# Side-chain swaps in a nanobody against a Bosea cupin protein

## Sequences and site

Target, a cupin type-2 domain-containing protein from unclassified Bosea: MTGGDGIAETTSSARVTGRVDVTATPESENSGLAARMTFHPGARTDWHTYPAGQTLLVIEGLGRAQRGDGAIEPMQPGDAIWFEPGERRWFGASPEHSIALLVLAESGSDDDVVWLESVDDADYHAN

Starting nanobody (VHH): QVQLQESGGGLVQAGGSLRLSCAASGSISSINFLGWYRQAPGKQRELVAAIYGRTRLIYANSVKGRFTISRDNAANTVYLQMNSLKPEDTAVYYCNVLDLVWKRPPLRYWGQGTQVTVSS

Folding the sequences together gives this model.
Amino acid sequence: MTGGDGIAETTSSARVTGRVDVTATPESENSGLAARMTFHPGARTDWHTYPAGQTLLVIEGLGRAQRGDGAIEPMQPGDAIWFEPGERRWFGASPEHSIALLVLAESGSDDDVVWLESVDDADYHAN
Amino acid sequence: QVQLQESGGGLVQAGGSLRLSCAASGSISSINFLGWYRQAPGKQRELVAAIYGRTRLIYANSVKGRFTISRDNAANTVYLQMNSLKPEDTAVYYCNVLDLVWKRPPLRYWGQGTQVTVSS
């Protein structure tokens, strides 16, 4: 599957499958406190945790996320998804549509992210 | 706890301009996210523009280069300057703020909305 092997484009603090563009970076800041991220179709983060609260705001597009052992949750424009401190999560685009997210964190930096396993295609498509 | 009131909507010809205002009942100087959403008939609500943190700006692709969001903390007011308006911008526009509460889900406040109608 040639299209499924897209080149990951990440910041030093993020690990992803597929293509992710950071389109609104705080050039004067060195933290991951806020980022605008665009995930191309099928792209997603690895599982990870963050030691502070984190909110995703969906600007545009369609996506999916998962926390803990829960079911995959769809994301659509206008949604706000809250992750508790230390909660395992991943998020990304839907299989056929990109998603643009505003990722808001209470405090901390990208270096505080604890990256875990990747999300393979079987788990990404699970329902 | 925070009440938001939008104003400045109305009827305008395509290519025209409007400036929306969102007056808050309390201080917005500490608010982490200040944004405008819109909802057209038969469509889902979408984010139009937002200010995050002190100075960061986000715009929907459909409005980049035409709309400008700003804030006046002394007046507790958020603005949306809308230029080069198109019929597709016709919608109810809502002001929204998100207060990131320490170790708790954020508090989210909405205004009542103001109608913008762009005629061709």

All structures and binding outcomes described here were computed, and none came from an assay. Residues are numbered sequentially along each chain, not by an antibody scheme, and belong to the nanobody unless marked as the target's.

The site consisted of largely hydrophobic strands and their neighbouring loops. F33 of CDR1 rested against target L57 and L102, Y52 of CDR2 against target A34, L102 and L104, and framework L47 against target I59. In CDR2, R56 formed a salt bridge with target E29. In CDR3, W102 and K103 met target E106, P105 and P106 lay on target W82, and R108 hydrogen-bonded to the backbone of target G78.

Each round modified the best design so far, termed the parent.

## CDR3 and CDR2 at the flanks of the site

In round 1, R108→Q in CDR3 was predicted to boost binding greatly. Glutamine kept the hydrogen bond to the target G78 backbone while removing a positive charge. Framework Y37 gained a hydrogen bond to the target V58 backbone and Q44 reached target P77, although R56 left target P26. The shorter, neutral side chain may have let the framework settle closer. This variant became the parent.

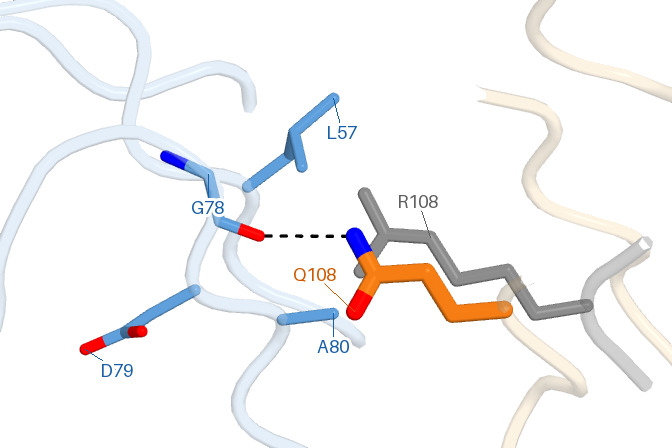
R108→Q near target L57, G78, D79 and A80, with the old side chain in gray, the new one in orange and target residues in blue. Throughout, dashed lines are the polar contacts of just the one model drawn; the text goes by what most predictions agree on, which may be fewer bonds.

Round 2 combined G53→Q in CDR2 with P106→R in CDR3 and ranked far lower. Position 53, previously without a stable contact, now met target S31 and hydrogen-bonded to the target G32 backbone. R106 stayed on target W82 but exchanged target T55 for A80. K103 lost its backbone hydrogen bond to target E106, and R56 lost its salt bridge, which in the parent was with target E27. The new contacts apparently did not offset the disruption, though neither swap could be blamed individually.

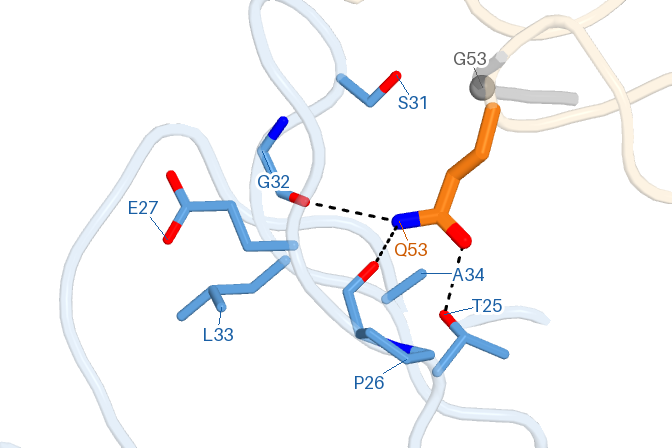
G53→Q beside target T25 to E27 and S31 to A34.

With Q108→E in round 3, the nanobody was far less likely to bind, by the model. The variant could not be placed reliably, so its contacts were unknown. Glutamate resembles glutamine in size, but its charged side chain cannot donate a hydrogen bond to a backbone carbonyl such as that of target G78. Nearby target D79 may also have repelled it.

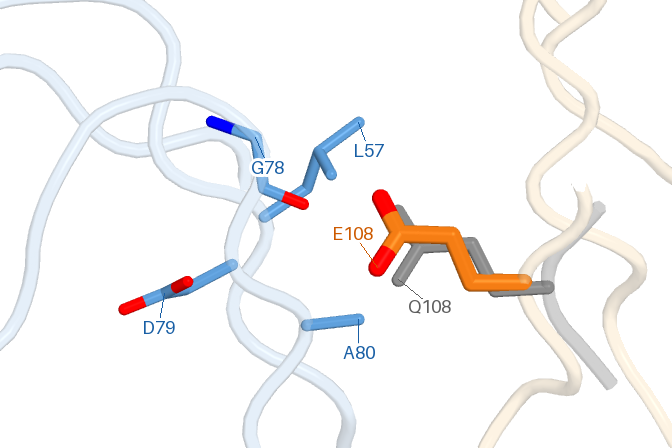
Q108→E superimposed on the parent's pose, with target L57, G78, D79 and A80.

The round 4 swap, P106→G, was predicted to be strongly deleterious. Proline had lain against target T55 and W82, whereas the glycine variant yielded no dependable binding geometry. Removing the ring takes away both a packing surface and a backbone restraint, either of which could have mattered to CDR3.

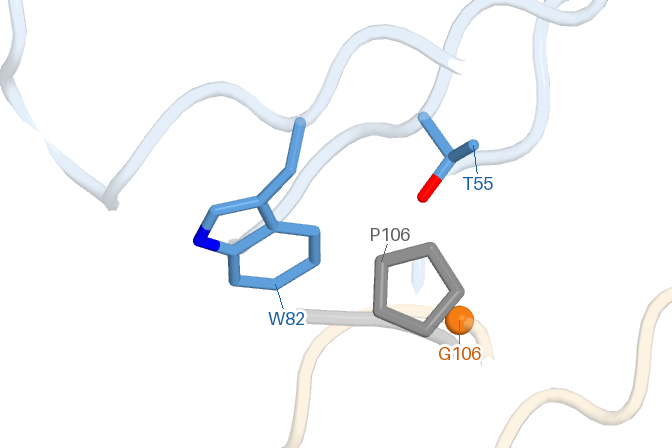
P106→G with target T55 and W82.

In round 5, predicted binding was reduced by P105→M in CDR3. Methionine leaned on target W82 as proline had, so the contacts did not explain the decline.

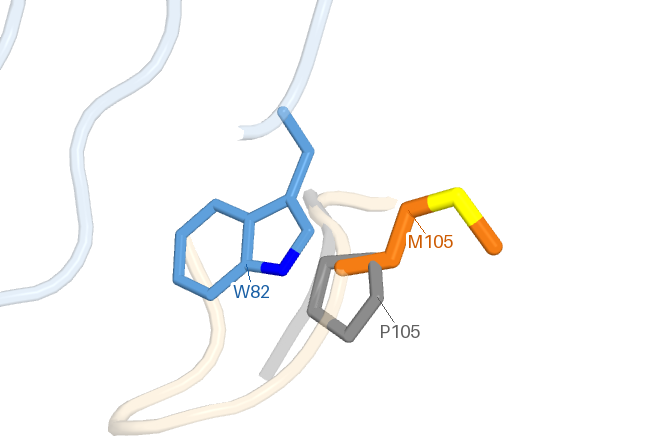
P105→M next to target W82.

Q108→S, in round 6, was predicted to diminish binding. Serine made no lasting contact, forfeiting the hydrogen bond to target G78. The bond from Y37 to target V58 also disappeared, although framework R45 gained one to the target P77 backbone. Neutrality alone thus seemed insufficient at position 108, where glutamine's reach probably counted too.

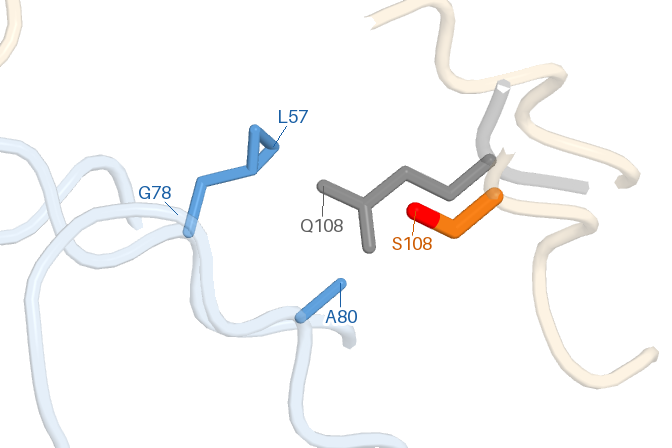
Q108→S with target L57, G78 and A80.

Round 7 introduced P105→K, and predicted binding was essentially unchanged. Lysine preserved the contact with target W82. Its hydrocarbon stem can lie along an aromatic ring while its charged tip stays in water, which might explain why it was tolerated where methionine was not. The parent was retained.

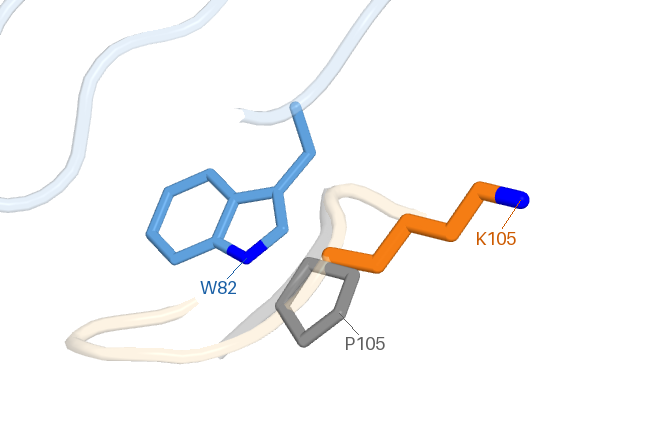
P105→K next to target W82.

In round 8, R56→D in CDR2 together with P105→L ranked far lower. Leucine still touched target W82, but aspartate found no regular partner to replace arginine's packing and salt bridge with target E27. A negative charge plausibly suited this acidic stretch of the target poorly, although its effect could not be separated from the loss of proline.

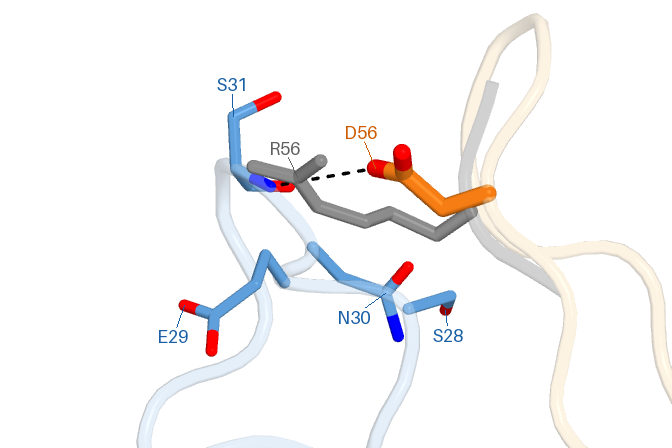
R56→D near target S28, E29, N30 and S31, with the parent superimposed on the variant's pose.

## The hydrophobic strands and the adjoining loop

Round 9 paired F33→L in CDR1 with Y52→S in CDR2, and predicted binding was sharply reduced. Leucine only grazed target L57 and L102, which phenylalanine had covered, and serine gave up tyrosine's contacts with target A34 and L102. Y37 also lost its bond to target V58, and R56 shifted from target E27 to E29. This nonpolar patch probably favored broad aromatic side chains, but the two swaps were not tested separately.

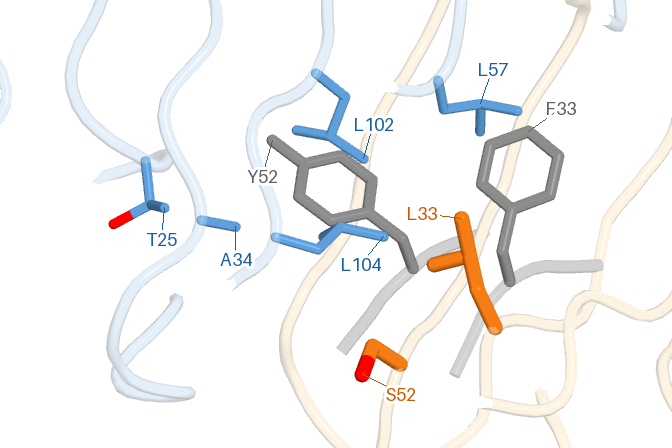
F33→L and Y52→S with target T25, A34, L57, L102 and L104.

P106→I in round 10 made the nanobody much less likely to bind, by the model. Isoleucine retained target T55 and W82 and added target A80, while W102 reached target A105. K103, however, lost its backbone hydrogen bond to target E106. Taken with the glycine and arginine variants, this suggested that proline's shaping of the loop mattered more than extra hydrophobic contact.

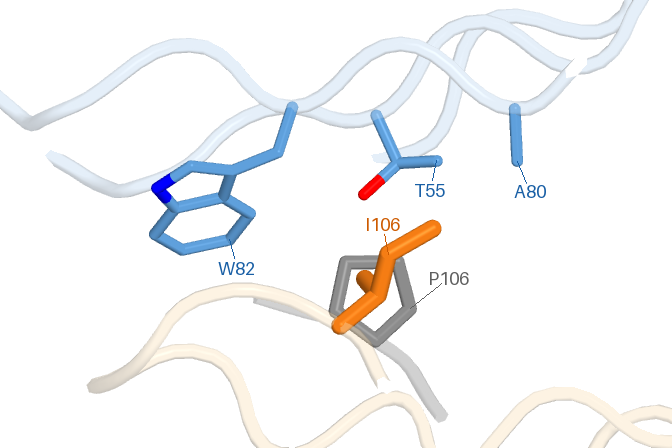
P106→I among target T55, A80 and W82.

In round 11, the CDR2 swaps G53→L and R56→Q together improved predicted binding. Leucine settled against target G32, L33 and A34, where glycine had offered no side chain. Glutamine rested on target T25, replacing the salt bridge to target E27. Elsewhere, I58 gained target R36 and W102 gained target G32 and A105.

The added nonpolar packing may have helped, but neither swap could be credited alone. K103 again lost its backbone bond to target E106, so that loss was unlikely to be the whole explanation for rounds 2 and 10. Both swaps joined Q108 in the new parent.

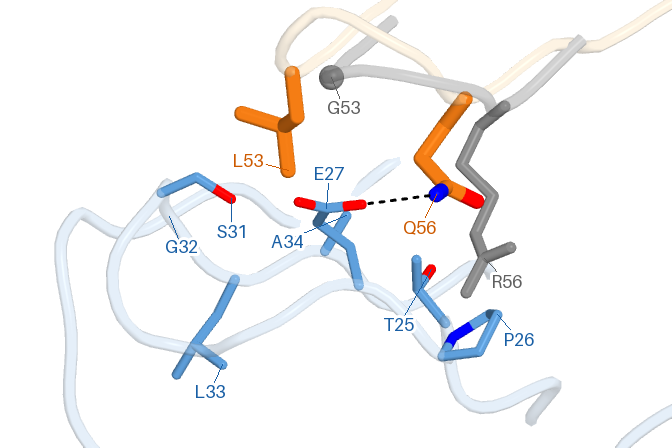
G53→L and R56→Q beside target T25 to E27 and S31 to A34.

## CDR3 along target G78, W82 and L104

R104→K in CDR3, the swap in round 12, was predicted to be neutral. Both basic side chains merely brushed target W82, consistent with a peripheral position. R45 gained a hydrogen bond to the target P77 backbone, while L53 drew away from target G32 and L33. The swap was not carried forward.

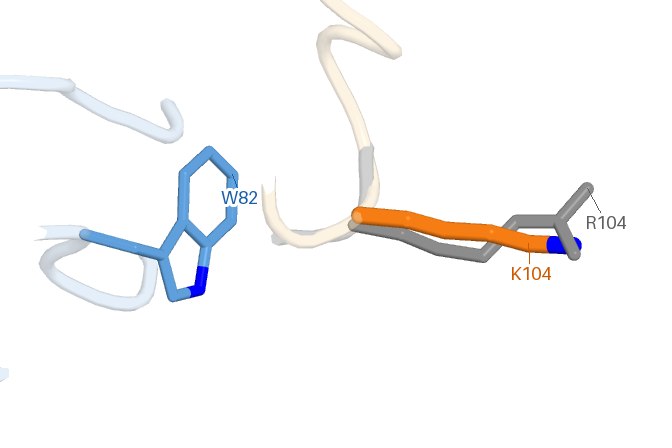
R104→K near target W82.

The round 13 variant, P105→I, ranked lower than the parent. Contact with target W82 persisted, but Y52 lost target A34 and L53 lost target G32 and L33. Since lysine had been tolerated, proline was not indispensable here. The hydrophobic replacements may instead have been poorly suited to a partly exposed position.

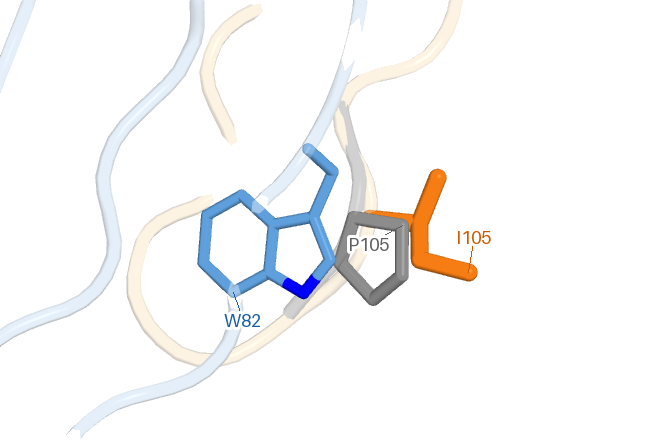
P105→I next to target W82.

In round 14, L100→I in CDR3 was predicted to be beneficial. Leucine had lain against target T55 and L104, whereas isoleucine only skimmed the latter. I31 of CDR1 and L53 both gained target S31, and L53 left target A34. The local contacts did not account for the improvement, though branching nearer the backbone may have adjusted how the loops sat. I100 was kept in the new parent.

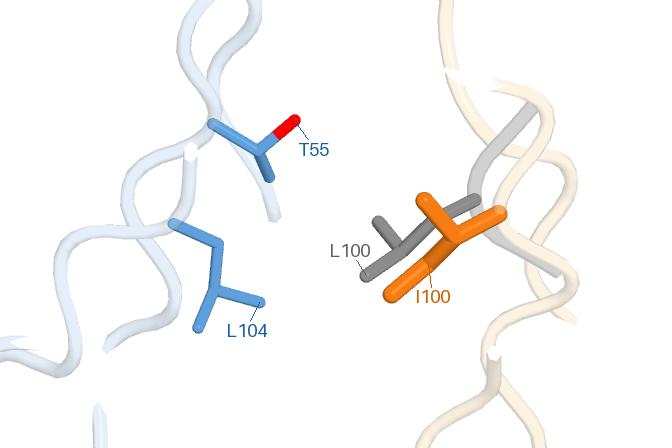
L100→I with target T55 and L104.

Round 15 combined R104→K with the reversion Q108→R, a pair predicted to diminish binding greatly. Position 104 remained at the fringe of target W82, and arginine kept the bond to target G78. Y37, however, lost both its hydrogen bond to target V58 and its packing against target P77, and L53 left target S31. New contacts from L98 to target A80 and from I100 to target L104 did not compensate. Because R104→K had been neutral in an earlier parent, R108 was the likelier cause, mirroring round 1.

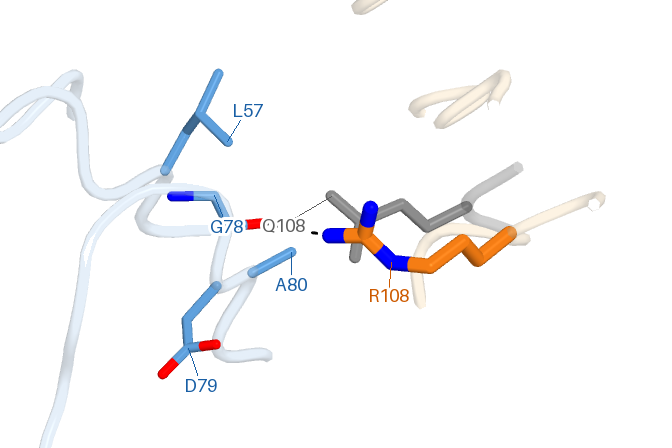
Q108→R near target L57, G78, D79 and A80.

With W102→N in CDR3, in round 16, predicted binding was reduced. Tryptophan had spanned target G32, L104, A105 and E106, while asparagine scarcely reached target E106. I100 gained target L104, but I31 lost target S31, Q56 lost target T25, and the main-chain hydrogen bond between L47 and target I59 disappeared. A small amide probably could not bridge strand and loop as the broad indole had.

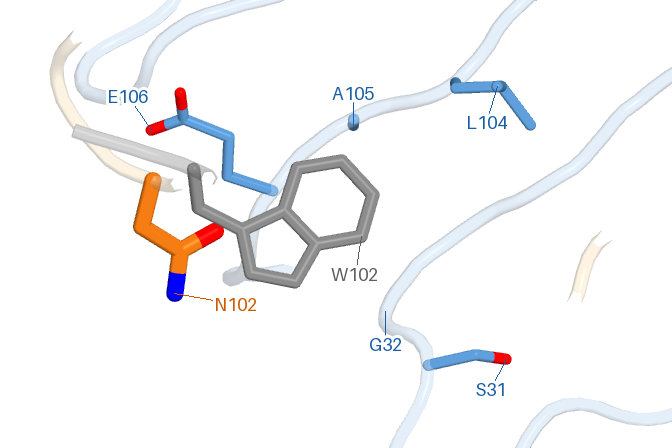
W102→N with target S31, G32, L104, A105 and E106.

## The interface as a whole

The best design was that of round 14, which carried G53→L, R56→Q, L100→I and R108→Q. It ranked far higher than the starting nanobody, and its interface was modelled with confidence.

Final nanobody: QVQLQESGGGLVQAGGSLRLSCAASGSISSINFLGWYRQAPGKQRELVAAIYLRTQLIYANSVKGRFTISRDNAANTVYLQMNSLKPEDTAVYYCNVLDIVWKRPPLQYWGQGTQVTVSS

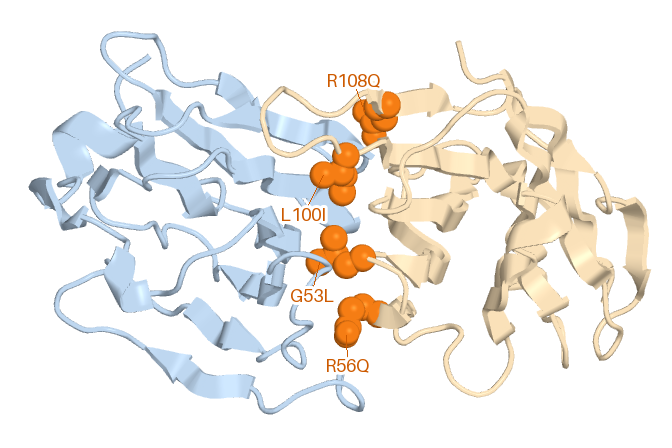
The final complex, with the target in pale blue, the nanobody in pale orange and the side chains that differ from the start as orange spheres.

The predictions favored aromatic side chains over the target's hydrophobic strands: F33 and Y52, tested only as a pair, around target L57 and L102, and W102 across target L104 to E106. They favored proline at 106 against target T55 and W82, isoleucine over leucine at 100, and L53 together with Q56 beside the target's T25 to G32 segment. Position 105 accepted proline or lysine, and 104 arginine or lysine. At 108, the preference was for glutamine, a neutral hydrogen-bond donor long enough to reach target G78. The framework also carried part of the interface, with Y37 and L47 bonded to the backbone of target V58 and I59.

The predictions disfavored a charged or short side chain at 108, replacement of P106, methionine or isoleucine at 105, smaller residues in place of the aromatics and, less certainly, an acid at 56. Added contacts alone were a poor guide to predicted binding, which appeared to depend also on loop shape and on how the framework sat against the target.